Interviewer: The target is a tail fiber assembly protein from Enterobacteriaceae: MFKDGAVIKRIYTADEQQQQAESQKAALLSEAESVIQPLERAVRLNMATDEERSRLEAWERYSVLVSRVDPGKS

The starting binder is a nanobody: QLQLVESGGGLVQAGGSMRLSCAASGTFFIYEMGWHRQAPGKQRELVAKIDVDRTNYDDSVKGRFTISRDNTKNTVYLQMNSLKVEDTAVYYCAARLGPYRGETYWGQGTQVTVSS

In silico complex, binder last:
């Protein structure tokens, strides 16, 4: 019978924390690219709505901001 | 496993100032952080939010409250000046991880009480 559940704490080394951060960054950039590519295509083909152009800008801005984060700096 | 921990609340006299902090852990990047508040009998309402460089404030707090962010610590702050009794509420830290429609993550809340 578990009201709060068991908490399993794992102590991660600095190297493991760095690798986790690098992996998370790569995943965020990959997700952003999957959203950006079709929107860029729509814009390039002059098929994008105003809302799609705004969404593309937001995701491109997000991708730039994520790309600038240094996983080695806390 | 994003975790948000608020601190800095308490009791303050009207006209006074208070600073709230919220530290986030468990994620690499947080797109937007902010503060909401819920007074007794009212719905939770936005107070202020900040992404990396854009801020938004509820009209009732403009000029009195300032939101700021330390990205190196994944920490957001709310400086509250010229406090009024109507600012009394539980203040919740909020975070969104991306620019898209996604989940808002919430802290446990910190009580701010403004006495006359």
């Amino acid at each position: 019978m578990f009201k709060d559940g068991a908490v399993i704490k794992r102590i991660y080394t600095a190297d493991e924390q760095q690798q986790q951060a690098e992996s998370q960054k790569a995943a965020l950039l990959s997700e952003a690219e999957s959203v950006i590519q079709p929107l860029e295509r729509a814009v390039r083909l002059n098929m994008a709505t105003d809302e799609e152009r705004s969404r593309l800008e937001a995701w491109e801005r997000y991708s730039v901001l994520v790309s600038r984060v240094d996983p080695g700096k806390s | 496993q994003l975790q948000l921990v608020e601190s800095g609340g308490g009791l303050v006299q009207a006209g006074g100032s208070m600073r709230l902090s919220c530290a986030a852990s468990g994620t690499f990047f947080i797109y937007e952080m902010g503060w909401h508040r819920q007074a007794p009998g009212k719905q939770r309402e936005l107070v202020a939010k900040i992404d990396v460089d854009r801020t938004n404030y509820d009209d009732s707090v403009k000029g009195r409250f300032t939101i700021s962010r330390d990205n190196t610590k994944n920490t957001v702050y709310l400086q509250m000046n010229s406090l009024k009794v109507e600012d009394t509420a539980v203040y919740y830290c909020a975070a969104r991880l991306g620019p898209y429609r996604g989940e808002t993550y919430w802290g446990q809340g910190t009580q701010v009480t403004v006495s006359s």

How does it sit?

Designer: Against a largely helical surface. Numbering sequentially along each chain, CDR1 lays Phe28, Phe29 and Tyr31 on a patch including target Leu28, Tyr62 and Val69. CDR2 surrounds target Arg61, and CDR3 reaches target Trp59. All structures and binding effects here are computed, not measured, and may be mistaken.

Interviewer: Binder Phe29 touches target Tyr62, Val66 and Val69, and Tyr100 touches target Trp59. Is the Phe29Trp, Tyr100Met variant a tighter or looser binder?

Designer: Far looser, by prediction, with no reliable placement on the target. Tryptophan may be too bulky there, though either mutation could be responsible.

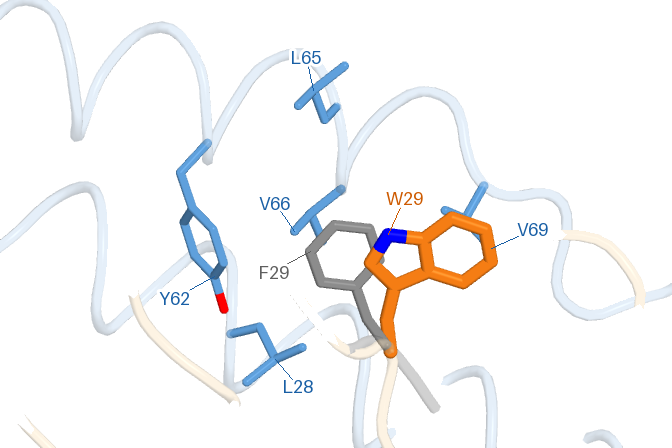
Phe29Trp overlaid on the earlier pose, with the old side chain gray, the new orange, and target residues including Tyr62 and Val66 blue. These views use one predicted model apiece and draw its polar contacts as dashes; the text follows the consensus of the predictions, so the two can differ.

Interviewer: Back on the starting design, Asn56Tyr changes a residue without steady contact, and Tyr100Asp replaces the ring on target Trp59. Enhancing, neutral or detrimental?

Designer: Enhancing, in the predictions, so both carry forward. Asp100 still rests against target Trp59, now hydrogen-bonding to it, and forms a salt bridge with target Arg55. Tyr56 makes no lasting contact, so the aspartate's polar partnerships are the likelier explanation, though its effect isn't isolated.

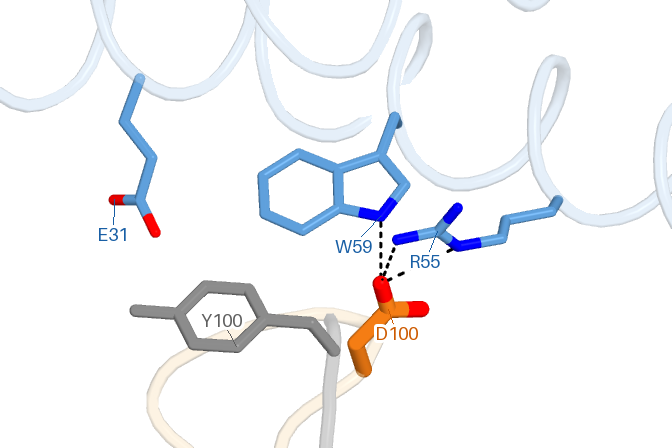
Tyr100Asp beside target Glu31, Arg55 and Trp59.

Interviewer: Binder Arg54 now pairs with target Glu57 while lying against target Arg61, and Leu97 grazes target Tyr62. Could Arg54Tyr with Leu97Asp give a tighter hold?

Designer: No, a much looser predicted hold, without a dependable bound structure. Losing the salt bridge may outweigh relief from neighbouring positive charges, or aspartate may suit the leucine's surroundings poorly.

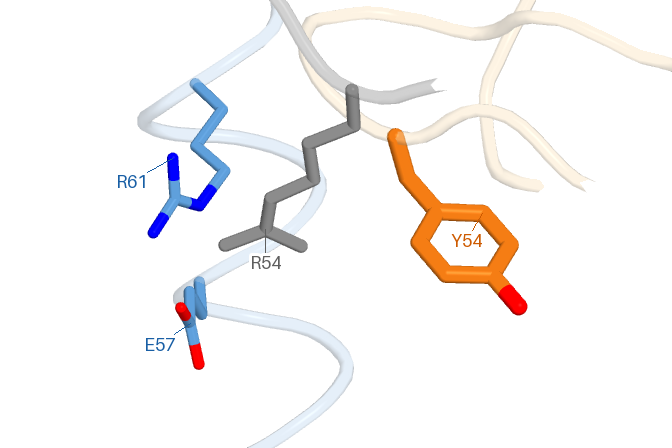
Arg54Tyr beside target Glu57 and Arg61.

Interviewer: Binder Phe28 covers target Ala21, Gln24, Lys25, Leu28 and Val69, while Arg96 has no steady target partner. Tighter or looser after Phe28Ile and Arg96Ala?

Designer: Much looser, as modelled, and no clear binding arrangement emerges. Isoleucine may cover that patch less well, or Arg96 may support its own loop.

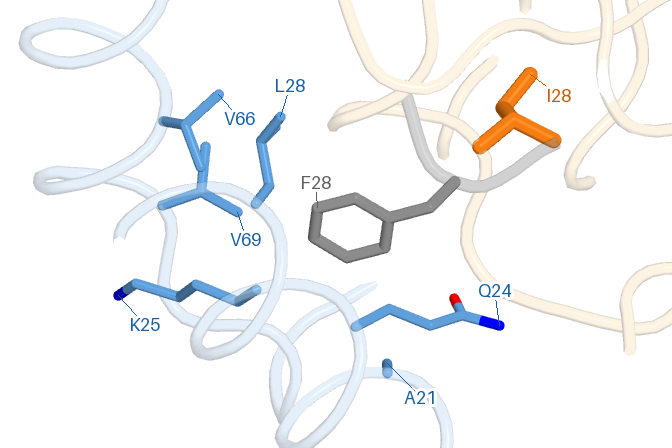
Phe28Ile among target Ala21, Gln24, Lys25 and Leu28.

Interviewer: Phe28Glu replaces that same ring, and Phe29Tyr alters its neighbour on target Tyr62, Leu65, Val66 and Val69. Do they give better affinity than the best design so far?

Designer: Yes, better predicted affinity, and both stay. Tyr29 takes over target Gln24, Lys25 and Leu28 while keeping Val66 and Val69. Glu28 touches target Val69 and hydrogen-bonds to target Ser74, and binder Tyr31 gains target Ala58. One ring apparently covers much of what two did, freeing position 28 for a polar role.

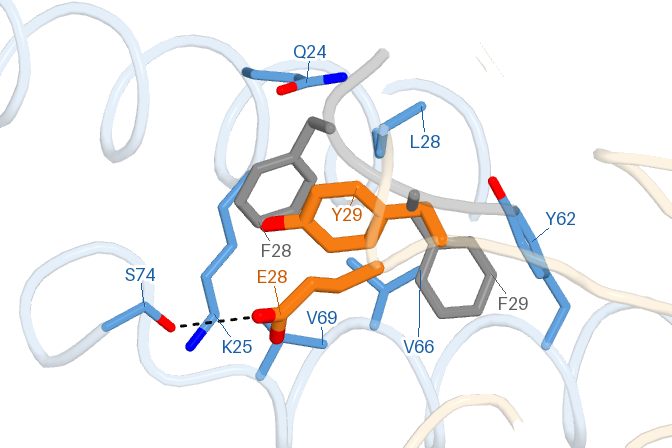
Phe29Tyr and Phe28Glu near target Gln24, Leu28, Val69 and Ser74.

Interviewer: With Tyr29 spanning that patch and Tyr31 on target Ala58 and Tyr62, is the Tyr29Val, Tyr31Phe variant tighter or looser?

Designer: Looser, by prediction. Phe31 keeps both partners, but Val29 reaches only target Leu28 and Leu65, and Glu28 loses target Val69. Valine seems too short to span the patch.

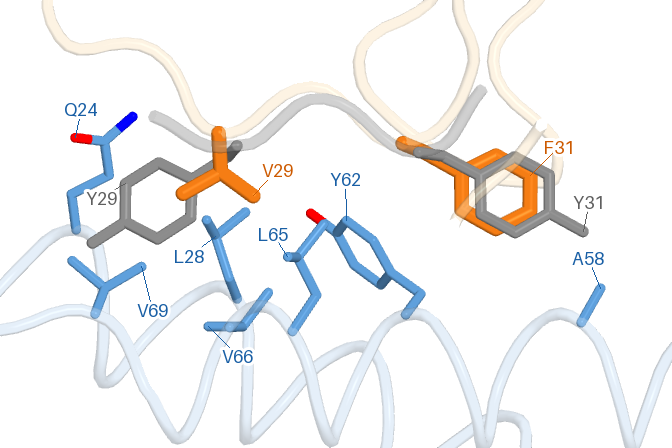
Tyr29Val and Tyr31Phe near target Leu28, Ala58, Tyr62 and Leu65.

Interviewer: Binder Gly98 makes no steady contact. How would you classify the effect of Gly98Leu on affinity?

Designer: Enhancing, as computed, and it is kept. Leu98 nestles against target Trp59 and Tyr62, probably burying aromatic surface that glycine leaves uncovered. Binder Arg101 also comes against target Trp59, albeit near the positive target Arg55. Here a single mutation earns the credit.

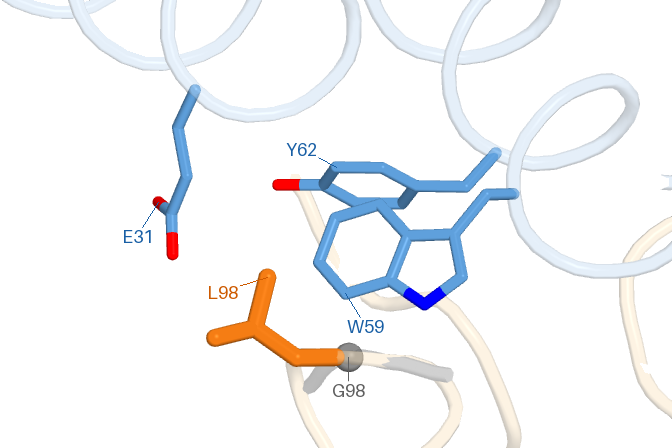
Gly98Leu beside target Glu31, Trp59 and Tyr62.

Interviewer: Binder Tyr29 still touches target Gln24, Lys25, Leu28, Val66 and Val69. Could Tyr29Trp alone tighten the hold?

Designer: No, the expected hold is far looser, with no trustworthy placement. The larger double ring probably doesn't fit, and it also gives up tyrosine's hydroxyl. Being aromatic is not enough here.

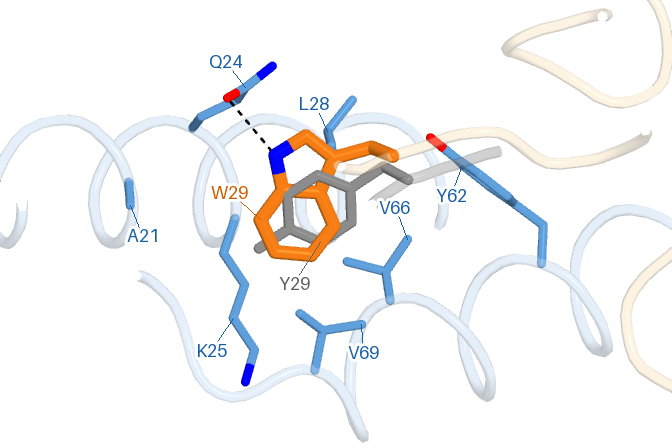
Tyr29Trp among target Gln24, Lys25, Leu28 and Val69.

Interviewer: In the best design so far, Asp51, Thr55 and Glu103 all lack steady target contacts. Tighter or looser after Asp51Glu, Thr55Pro and Glu103Ile?

Designer: Tighter, the predictions say, and all three carry forward. Glu51 just brushes target Arg61, while Pro55 and Ile103 have no lasting target partners. The contacts don't explain this gain.

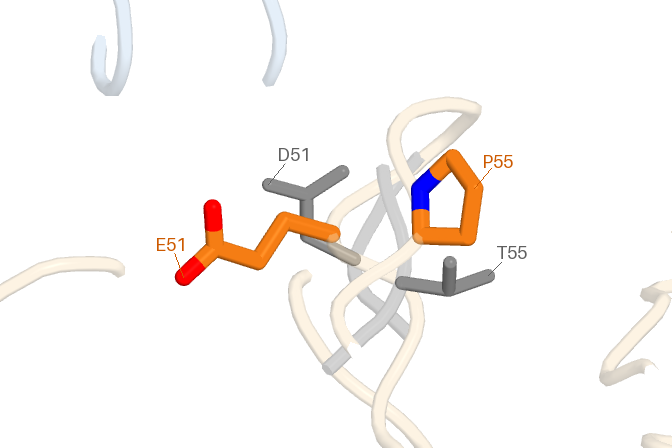
Asp51Glu and Thr55Pro, with no target residue close enough to draw.

Interviewer: Tyr29Phe removes the hydroxyl from the ring on target Leu28 and its neighbours, and Asp53Ser replaces a salt-bridge partner of target Arg61. Does affinity improve?

Designer: No, predicted affinity is far poorer, and the bound arrangement becomes uncertain. Losing the charge pair is a plausible cause, but the hydroxyl could matter too.

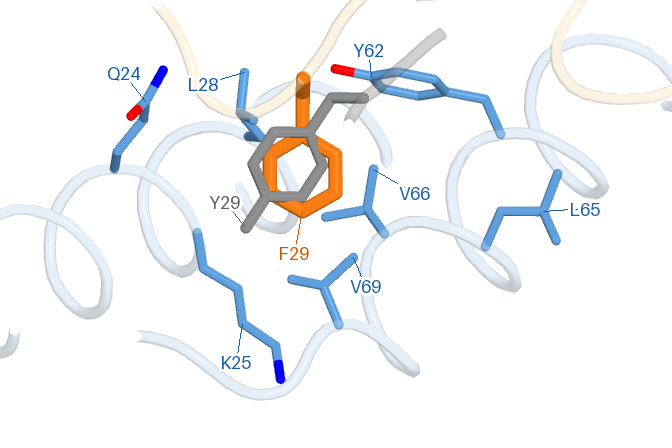
Tyr29Phe among target Gln24, Lys25, Leu28 and Val66.

Interviewer: Take Tyr29Ile on that same patch, with Tyr31Phe over target Ala58 and Tyr62. Tighter or looser than the best design so far?

Designer: Looser, as modelled. Ile29 touches target Leu65, Val66 and Val69 but abandons Gln24, Lys25 and Leu28, and binder Glu28 slips off target Val69. Phe31 retains its contacts, which suggests isoleucine's shorter reach is the trouble.

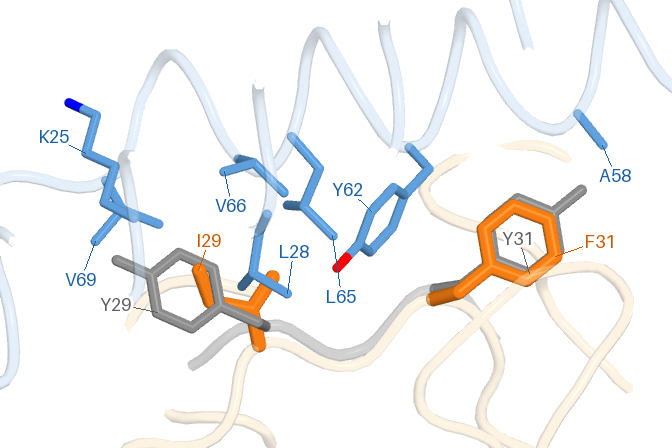
Tyr29Ile and Tyr31Phe near target Ala58, Tyr62, Leu65 and Val69.

Interviewer: Binder Tyr31 rests on target Ala58 and Tyr62, Arg54 pairs with target Glu57, and Arg101 now pairs with target Glu31. Are Tyr31Leu, Arg54Asn and Arg101Asn together enhancing, neutral or detrimental?

Designer: Strongly detrimental, by prediction, leaving no convincing complex. Neutral asparagines cannot replace two salt bridges, and a ring disappears too, so any of the three may contribute.

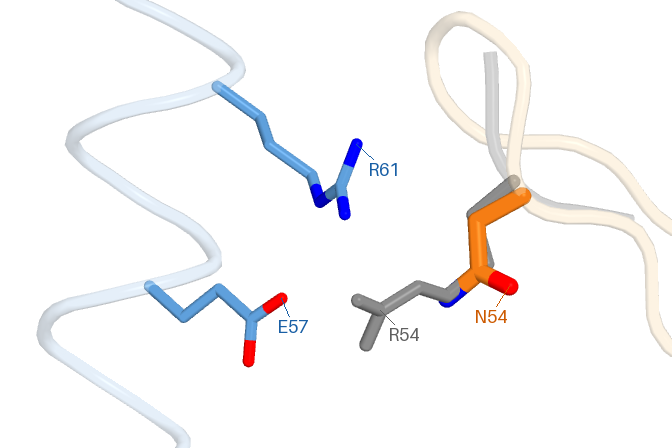
Arg54Asn overlaid on the earlier pose, beside target Glu57 and Arg61.

Interviewer: Binder Tyr29 stretches from target Lys25 to Val69, and Leu97 skims target Tyr62. Could Tyr29Lys with Leu97Ala hold more tightly?

Designer: No, the computed hold is much looser, with the binder's position unresolved. Lysine would bring positive charge onto a largely nonpolar patch near target Lys25, and alanine might deprive CDR3 of support.

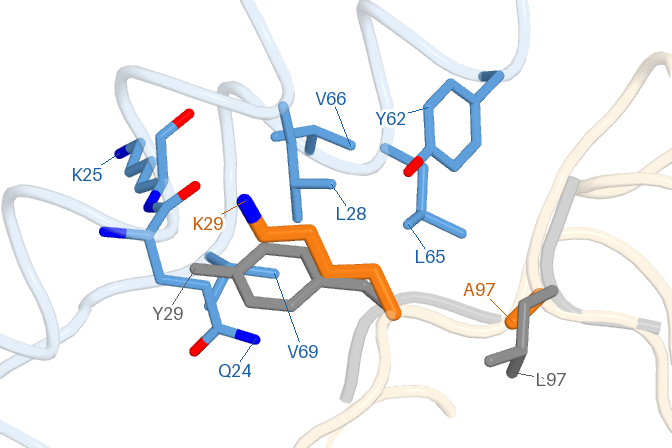
Tyr29Lys and Leu97Ala overlaid on the earlier pose, with target Lys25, Leu28 and Tyr62.

Interviewer: Binder Val52 sits against target Arg61 and Leu65, and Arg101 engages target Glu31 and Trp59. Tighter or looser after Val52Trp and Arg101Leu?

Designer: Far looser is the prediction, without a reliable fit. Tryptophan may crowd the valine's space, while leucine forfeits a salt bridge. Their effects can't be separated.

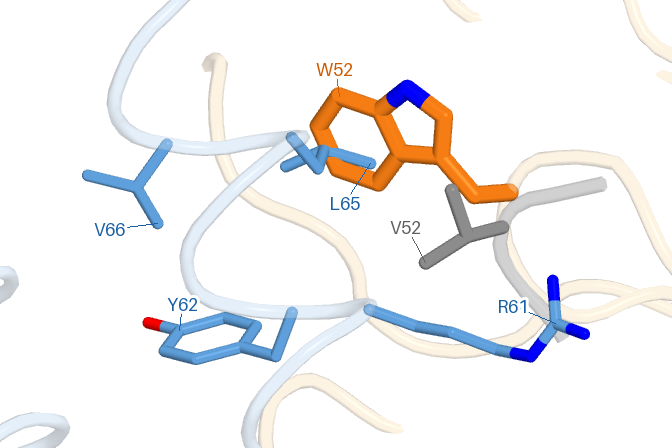
Val52Trp beside target Arg61, Tyr62, Leu65 and Val66.

Interviewer: Tyr29Ile replaces the ring spanning target Leu28 and Val69, and Leu98Thr replaces the leucine on target Trp59 and Tyr62. Does that give better affinity?

Designer: No, far poorer predicted affinity. Ile29 again reaches only target Leu65, Val66 and Val69, and Thr98 keeps target Trp59 but loses Tyr62. Binder Glu28 leaves target Val69, and Arg101 loses its bridge to target Glu31, though it also escapes target Arg55. Packing seems to weaken in two loops at once.

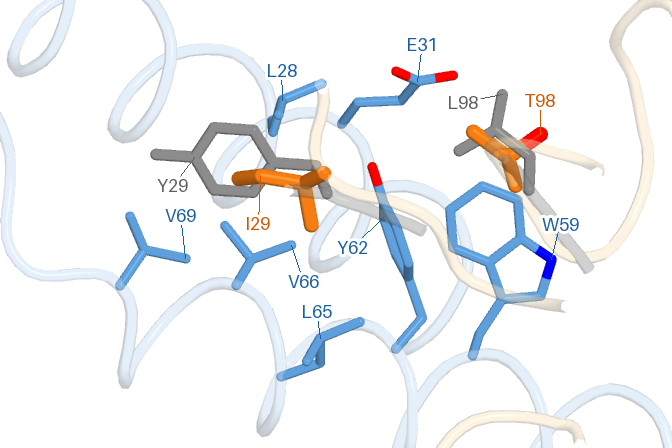
Tyr29Ile and Leu98Thr with target Trp59, Tyr62, Leu65 and Val69.

Interviewer: Binder Pro99 lies on target Ala58, Trp59 and Tyr62, with Tyr29 and Tyr31 on their usual patches. Is the Tyr29Ile, Tyr31Phe, Pro99Glu variant tighter or looser than the best design so far?

Designer: Far looser, as predicted, with no credible placement. The first two mutations cost less without Pro99Glu, suggesting that it adds harm by swapping a rigid, nonpolar ring for a flexible, charged side chain.

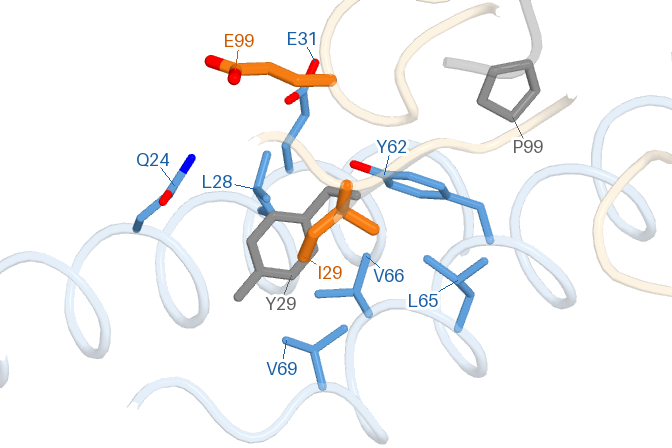
Tyr29Ile and Pro99Glu overlaid on the earlier pose, with target Leu28, Glu31 and Tyr62.

Interviewer: Which design comes out best overall?

Designer: The one carrying Phe28Glu, Phe29Tyr, Asp51Glu, Thr55Pro, Asn56Tyr, Gly98Leu, Tyr100Asp and Glu103Ile. Its interface is confidently modelled, and it is predicted to bind far better than the start: QLQLVESGGGLVQAGGSMRLSCAASGTEYIYEMGWHRQAPGKQRELVAKIEVDRPYYDDSVKGRFTISRDNTKNTVYLQMNSLKVEDTAVYYCAARLLPDRGITYWGQGTQVTVSS

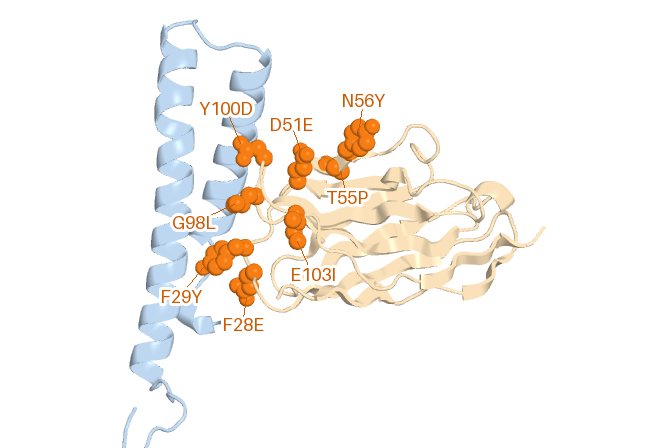
The final complex, with the target pale blue, the binder pale orange and side chains that differ from the start as orange spheres.

Interviewer: What does this target want from a binder?

Designer: The predictions favor close-fitting packing bordered by complementary charges. In CDR1, that means tyrosine at 29 spanning target Gln24, Lys25, Leu28, Val66 and Val69, accompanied by glutamate at 28 and a ring at 31 over target Ala58 and Tyr62. In CDR3, nonpolar Leu98 and Pro99 cover target Trp59 and Tyr62, while CDR2 sets a compact Val52 against target Leu65.

Around that core, binder Asp53 and Asp100 meet target Arg61 and Arg55, and binder Arg54 and Arg101 meet target Glu57 and Glu31, although no variant isolates one of these bridges. The predictions most directly disfavor tryptophan at 29 and glycine at 98. Combined mutations also argue against short or positive side chains at 29, bulk at 52, threonine at 98, glutamate at 99, and neutralizing the charged partners.